Nanobody designs against Alicyclobacillus cytochrome c551

The nanobody covers a surface of Alicyclobacillus cytochrome c551 formed by two helical stretches and the loop between them. One helix presents glutamates and an arginine among small alanines, the loop is rich in glycine and proline, and the other helix contributes proline, isoleucine and asparagine.

Target sequence: MGVGRGLRAGLLLWGTAAGFALCTGCGTQPGAGITNADRSGRFAEAVQLYQNGCNSCHGNDLEGGVGPSLAHVGSKLSEAEIARRIAEGGGPMPAYGPGGQAILSPSQINLLAAWLATKK

Starting nanobody: QVQLQESGGGLVQAGGSLRLSCAASEHTSSTLIMGWFRQAPGKEREFVAAINLRRGSTYYADSVKGRFTISRDNAKRTQYLQMSSLKPEDTAVYYCAALVLVPRGGGPVLEMYWGQGTQVTVSS

This is the structural model for those sequences.
Amino acid sequence: MGVGRGLRAGLLLWGTAAGFALCTGCGTQPGAGITNADRSGRFAEAVQLYQNGCNSCHGNDLEGGVGPSLAHVGSKLSEAEIARRIAEGGGPMPAYGPGGQAILSPSQINLLAAWLATKK
Amino acid sequence: QVQLQESGGGLVQAGGSLRLSCAASEHTSSTLIMGWFRQAPGKEREFVAAINLRRGSTYYADSVKGRFTISRDNAKRTQYLQMSSLKPEDTAVYYCAALVLVPRGGGPVLEMYWGQGTQVTVSS
Repeated sequence: MGVGRGLRAGLLLWGTAAGFALCTGCGTQPGAGITNADRSGRFAEAVQLYQNGCNSCHGNDLEGGVGPSLAHVGSKLSEAEIARRIAEGGGPMPAYGPGGQAILSPSQINLLAAWLATKK
Repeated sequence: QVQLQESGGGLVQAGGSLRLSCAASEHTSSTLIMGWFRQAPGKEREFVAAINLRRGSTYYADSVKGRFTISRDNAKRTQYLQMSSLKPEDTAVYYCAALVLVPRGGGPVLEMYWGQGTQVTVSS
């Protein structure tokens, strides 16, 4: 039982990742993208839902493709408008509410909208 | 809070018709989609029909296309499901549903409201 004894890995990773992010963040930013915080926090399910279907049109990292970029969608639409857009669809975007092709529950749509609203 | 009240269910012979009605307790611009789901014994609740209240677009499950028609009367806050050419496999409890943007502390969120259900039985 190595409780307390397995802490010899005093690996002081001093946010080398932070330094890396600062370097890449100084270049041209394509948008917020999908972050590790998104994947591990309260939006983890939203990221999974997104990657199971939405990314085919909006890109693996919100960058766009056949559909528009979502990297800054939270600056363009309110959370409620994003939720409405997902539920109702519009133009080439499928509806995901009642009657939609891959019906998502209201709670799933709300979580996606809350997550995407953070993308400023 | 939206309260939904169904009516119009009952027993009907195969090939017959019924019209279901669903009255909403309030009619707000925040109601996006109204529709019908059904649940037969031993089966999961399944989508039947929906109408988008802003655009008027209608949607139908493949199993009911051409036989069922959803419509609305906004003045009465009521939506209707006209069912024709009924088959025994249409036997189910039919639930009115509404997808609504409701106020919450963090801003409006989508919620689904359900009626209590009305039984439709189609005898052969």

All structures and effects on binding described here are computed predictions, not laboratory measurements. Residues are numbered sequentially along each chain, not by an antibody convention.

At the start, binder Ile33, Phe37, Phe47, Ala50, Leu99 and Met112 gather around target Pro98. Binder Leu110, in CDR3, lies against target Ala83, Pro106 and Ile109, while CDR1 and CDR2 reach target Arg84 and Glu88. Each design is made from the best one so far, called the incumbent, and compared with it.

1. L101V, in CDR3, gives lower predicted affinity than the starting design. Binder Leu101 only grazes target Ala80, yet with valine the nanobody cannot be placed reliably on the target. So slight a contact does not explain the result, though a β-branched residue may alter the shape of the loop. The starting design remains the incumbent.

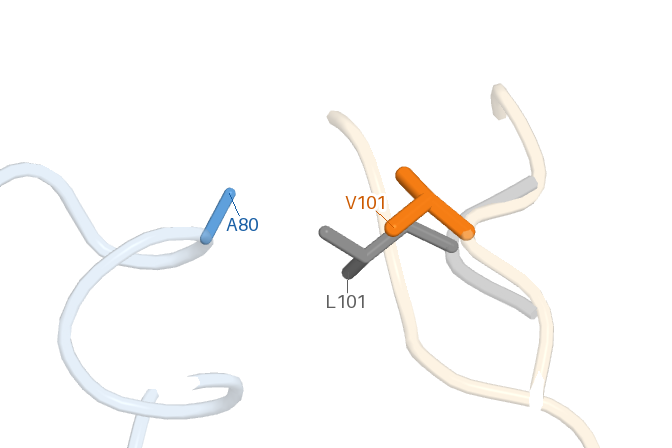
L101V laid onto the earlier pose near target Ala80, with the old side chain in gray, the new one in orange and target residues in blue. These views use one predicted model apiece and draw its polar contacts as dashes; only those that persist from model to model count as bonds in the text.

2. V109S, L110W and M112I change CDR3 together, and predicted affinity is lower. In the incumbent, binder Val109 rests on target Asn110, and binder Met112 on target Pro98 and Pro106. Binder Leu110 adds a backbone hydrogen bond with target Asn110 to its nonpolar contacts. The variant has no dependable pose. Tryptophan may be too bulky here, but no single substitution can be blamed, and none is kept.

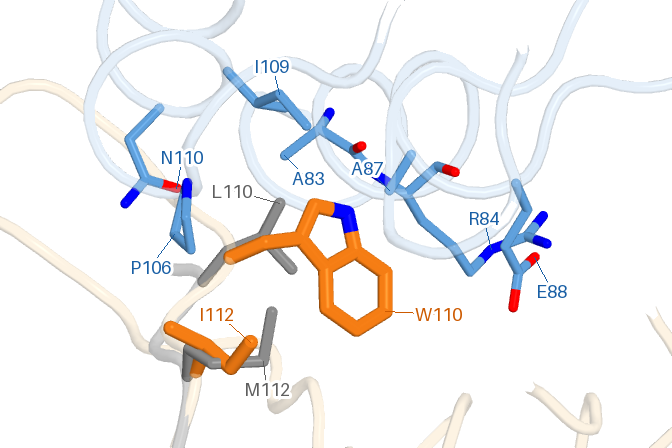
L110W and M112I laid onto the earlier pose, with target Ala83, Pro106, Ile109 and Asn110 among the residues drawn.

3. With T31M in CDR1, N52F in CDR2 and G107K in CDR3, predicted affinity is higher. Binder Asn52 hardly reaches target Glu88, whereas phenylalanine lies against both Glu88 and Ala95. Binder Gly107 has no stable partner, but lysine packs against target Glu79 and forms a salt bridge with it. Position 31 makes no lasting contact either way, and binder Ala50 loses its packing on target Pro98. The ring and the charge pair are plausible sources of the gain, though their shares cannot be separated. All three substitutions carry forward.

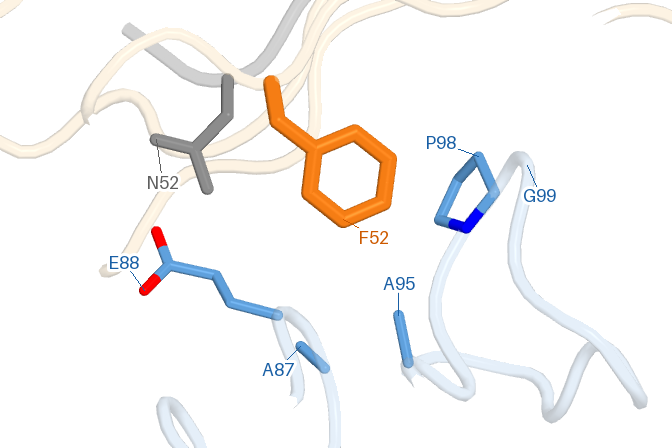
N52F with target Ala87, Glu88, Ala95, Pro98 and Gly99.

4. Predicted affinity is lower for L32V, in CDR1. Valine still meets target Arg84 and Glu88, as leucine does, but the incumbent's salt bridge between binder Arg54 and target Glu88 disappears. The longer leucine may help arrange this group of charged side chains, and it stays.

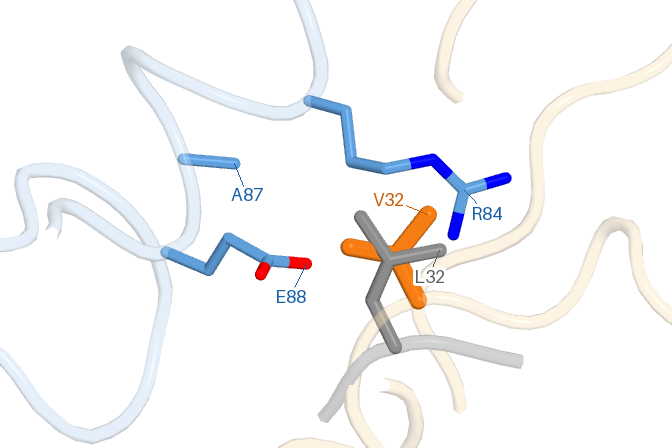
L32V beside target Arg84, Ala87 and Glu88.

5. R55V in CDR2, combined with L99Y and L101E in CDR3, makes predicted affinity far lower. Beforehand, binder Arg55 hydrogen bonds to the backbone of target Glu88, binder Leu99 sits against target Pro98 and Pro106, and binder Leu101 brushes target Arg84. Afterwards the pose is too uncertain to read. Tyrosine could crowd the prolines, and glutamate could disturb CDR3, but neither effect is isolated. The incumbent stands.

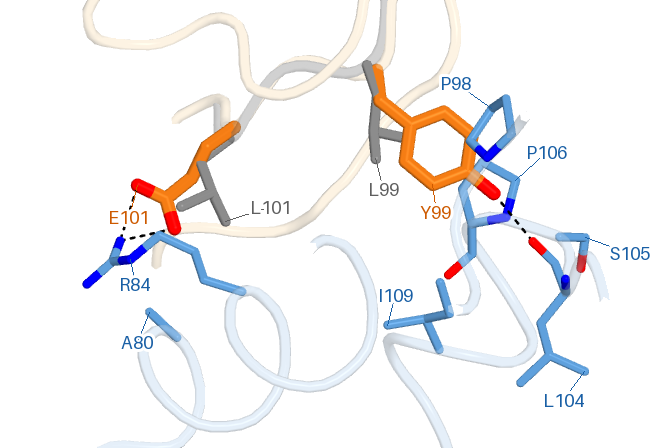
L99Y and L101E with target residues including Ala80, Arg84, Pro98 and Pro106.

6. Y59K, in CDR2, yields far higher predicted affinity. Tyrosine and lysine both lie against target Gly99, so the contacts do not account for the size of the gain. A slender, flexible chain may fit beside this loop more easily than a rigid ring, or the added charge may help, although no new salt bridge appears. This design becomes the incumbent.

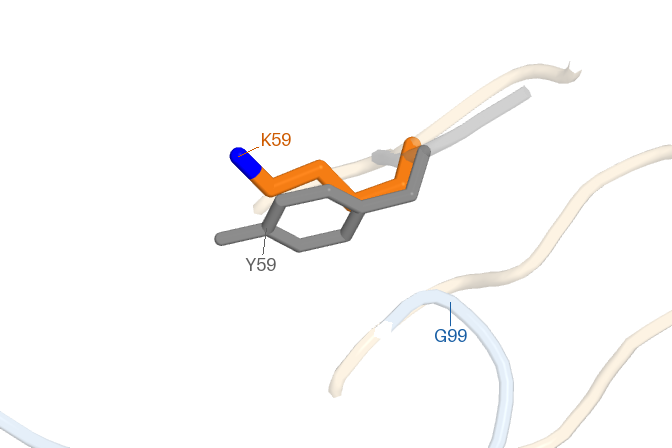
Y59K next to target Gly99.

7. L32V, now made alongside binder Lys59, has lower predicted affinity again. Contact with target Arg84 and Glu88 persists, and this time the shifts are in CDR3: binder Leu101 settles against target Ala80, while binder Leu110 loses target Pro106. The two valine designs disturb different contacts, so the preference for leucine is clearer than its cause. Leu32 is retained.

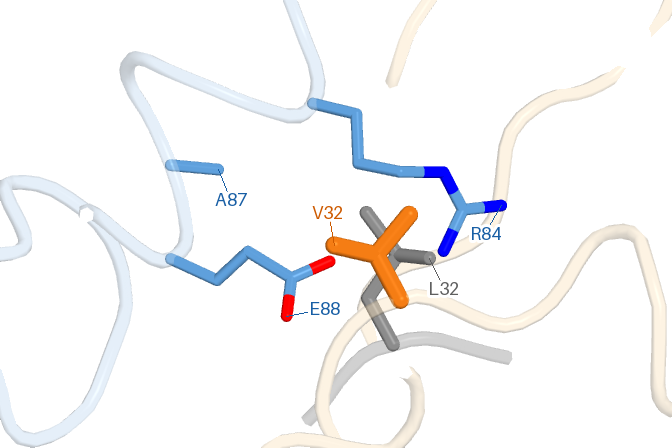
L32V with target Arg84, Ala87 and Glu88.

8. For I33S, in CDR1, predicted affinity is far lower. Binder Ile33 presses against the ring of target Pro98, while serine finds no consistent partner. A small polar side chain probably leaves part of that nonpolar ring uncovered. As a lone substitution, this is direct evidence that the isoleucine matters to the prediction, and it remains in place.

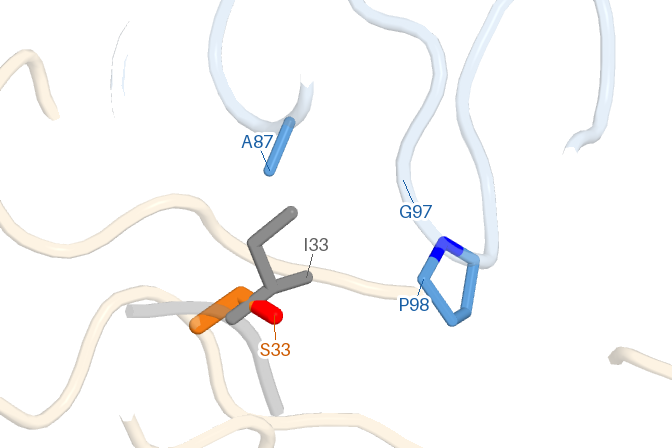
I33S near target Ala87, Gly97 and Pro98.

9. R55N, in CDR2, leaves predicted affinity about the same. The hydrogen bond from binder Arg55 to the backbone of target Glu88 is lost, and asparagine makes no regular contact in its place. That bond appears to contribute little, perhaps because water can satisfy the same backbone group. The incumbent keeps arginine.

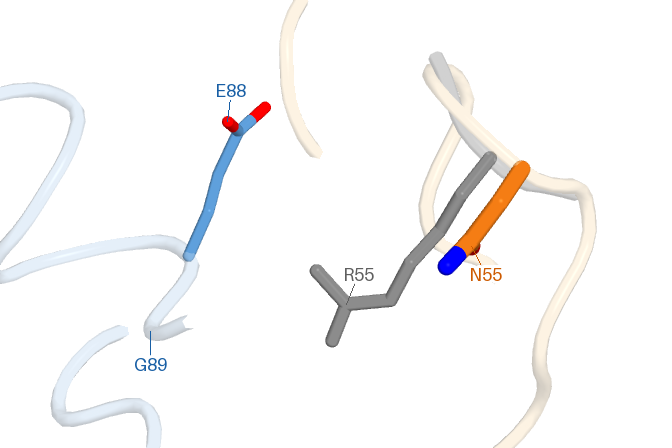
R55N beside target Glu88 and Gly89.

10. L32H, R54S and K107N, one in each CDR, together give far lower predicted affinity. In the incumbent, binder Leu32 covers target Arg84 and Glu88. Binder Arg54 lies against target Arg84, despite their like charges, and pairs with target Glu88, while binder Lys107 pairs with target Glu79. No trustworthy pose emerges for the variant. Removing two salt-bridging side chains and a nonpolar one is a likely cause, with the individual costs unknown. All three substitutions are dropped.

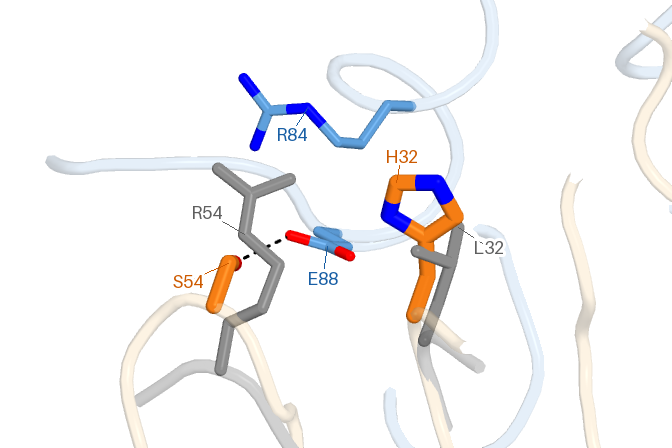
L32H and R54S with target Arg84 and Glu88.

11. Predicted affinity is far lower with F52H, in CDR2. Histidine keeps the contact with target Glu88 but loses Ala95, and binder Leu99 also comes away from target Pro98. The smaller, more polar ring seems unable to span helix and loop as phenylalanine does, which also fits the scant contact of the original asparagine. Binder Phe52 stays.

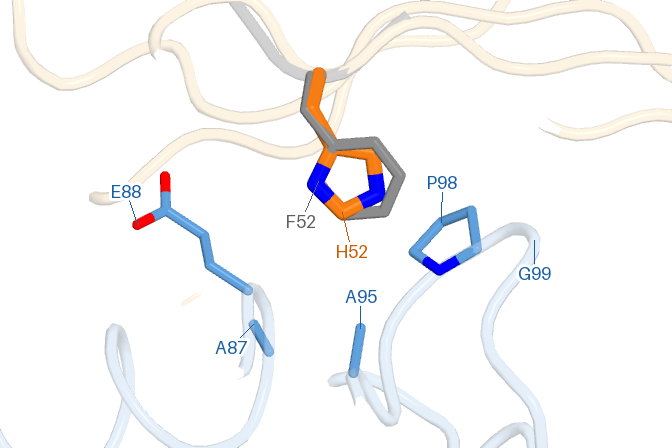
F52H among target Ala87, Glu88, Ala95, Pro98 and Gly99.

12. L110Y, in CDR3, results in far lower predicted affinity. Leucine fits among target Ala83, Pro106 and Ile109, with a backbone hydrogen bond to target Asn110. With tyrosine, the nanobody's placement becomes uncertain. The site probably suits a compact aliphatic group better than a large aromatic one, a reading consistent with the tryptophan in design 2. The incumbent is unchanged.

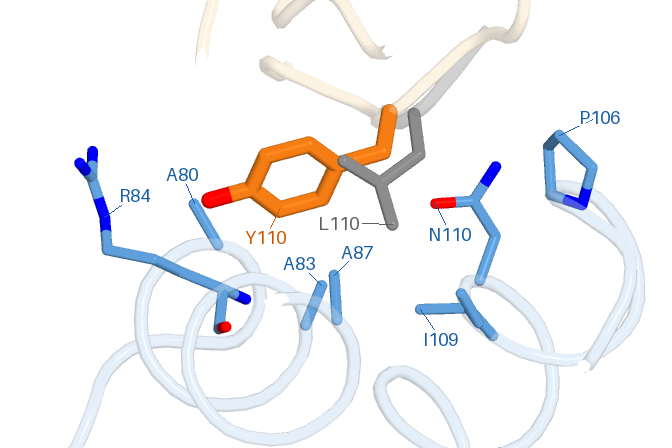
L110Y with surrounding target residues, including Ala83, Pro106, Ile109 and Asn110.

13. P108E, in CDR3, brings higher predicted affinity. Proline rests on target Ala80, whereas glutamate only skims it and gains no salt bridge to the target, so direct contacts do not explain the improvement. Releasing proline's backbone constraint may let the loop between binder Lys107 and Leu110 settle more comfortably. Glu108 joins the incumbent.

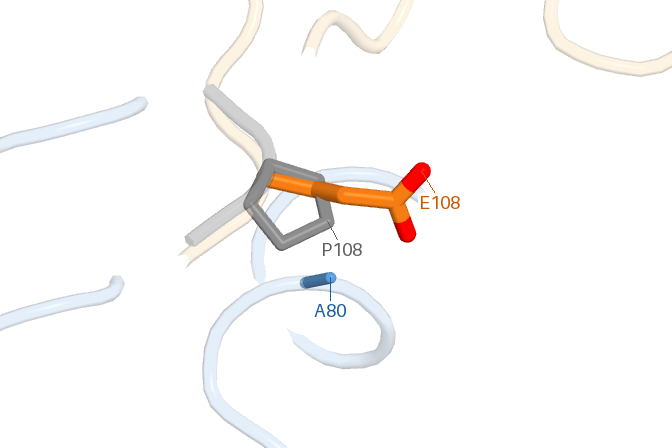
P108E next to target Ala80.

14. When L32I in CDR1 accompanies A50Q and R54F in CDR2, predicted affinity is far lower. Isoleucine preserves the contacts with target Arg84 and Glu88. Binder Ala50 only brushes target Pro98 and Gly99, and glutamine gains a hydrogen bond to the Pro98 backbone. However, binder Phe54 cannot replace arginine's salt bridge and scarcely reaches target Glu88, while binder Ile33 loses its contact with target Pro98. These losses echo designs 4 and 8 and may outweigh the new bond. None of the substitutions is kept.

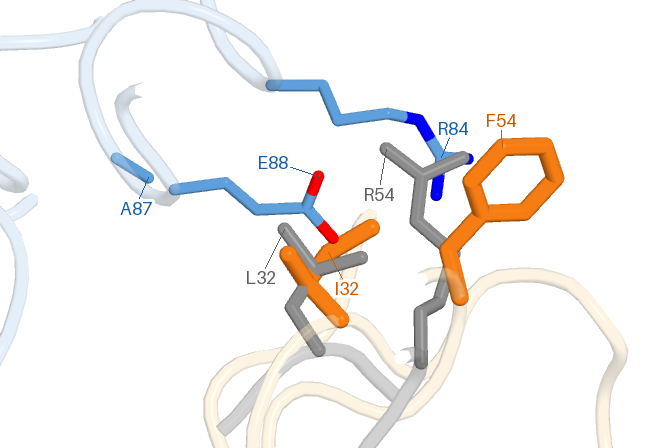
L32I and R54F beside target Arg84, Ala87 and Glu88.

15. L101R, in CDR3, has lower predicted affinity than the incumbent. Binder Leu101 by now packs against target Arg84. Arginine instead contacts target Ala80 and hydrogen bonds to its backbone, but puts a positive charge near Arg84, and binder Leu32 loses target Glu88. Repulsion and lost packing may both contribute, although charge cannot explain the earlier valine result. Leucine is retained.

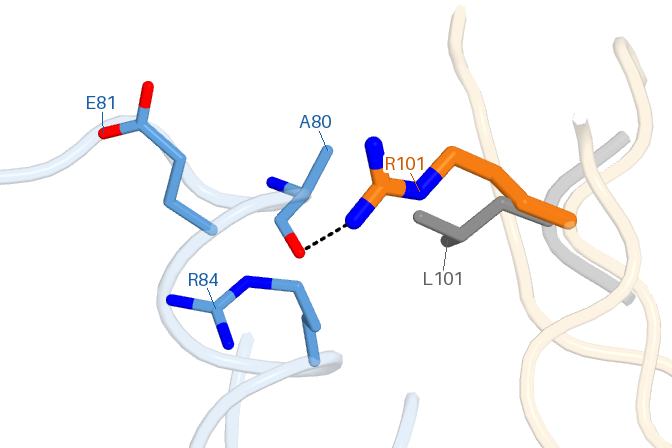
L101R near target Ala80, Glu81 and Arg84.

16. With R55K, in CDR2, predicted affinity is essentially unchanged. Lysine preserves both the positive charge and the hydrogen bond to the backbone of target Glu88. Since asparagine gives a similar outcome with neither, the position appears tolerant of these polar side chains. The incumbent stays as it is.

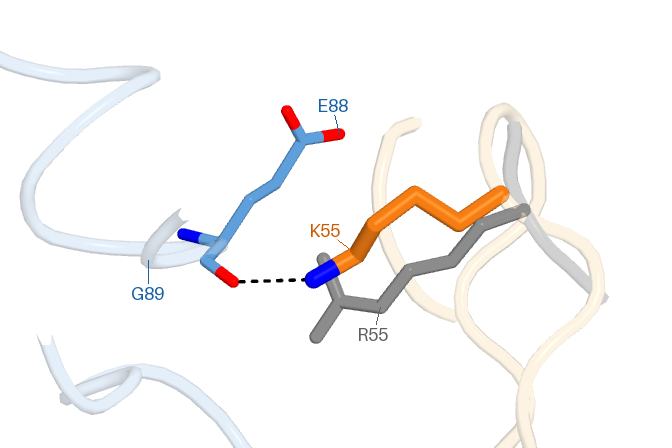
R55K beside target Glu88 and Gly89.

The best overall is design 13, which carries T31M, N52F, Y59K, G107K and P108E. Its predicted affinity is far higher than that of the starting nanobody, and its interface is modelled with confidence.

Final nanobody: QVQLQESGGGLVQAGGSLRLSCAASEHTSSMLIMGWFRQAPGKEREFVAAIFLRRGSTKYADSVKGRFTISRDNAKRTQYLQMSSLKPEDTAVYYCAALVLVPRGGKEVLEMYWGQGTQVTVSS

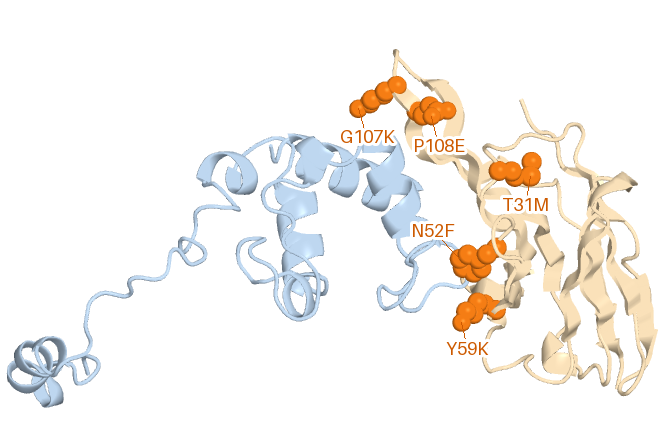
The whole final complex, with the target in pale blue, the binder in pale orange and the side chains that differ from the start as orange spheres.

The predictions favor a binder that surrounds target Pro98 with nonpolar side chains. Binder Ile33 has the clearest support, and Phe37, Phe47, Leu99 and Met112 complete the group without having been tested singly. Two other binder positions stand out: phenylalanine at 52, spanning target Glu88 and Ala95, and leucine at 110, against target Ala83 and Ile109.

Along the charged helix, the favored binder has leucines at 32 and 101 beside target Arg84. It also pairs its Arg54 with target Glu88 and its Lys107 with target Glu79, although both binder positions change only in combined designs. Lysine at binder position 59 is strongly preferred to tyrosine, and glutamate at 108 is preferred to proline, for reasons the contacts leave open. Position 55 accepts arginine, lysine or asparagine.

On the binder, the predictions argue against a small polar residue at 33, histidine at 52, a large aromatic at 110, valine at 32, and valine or arginine at 101. They also discourage giving up packing or a salt bridge in exchange for a new hydrogen bond to the target's backbone.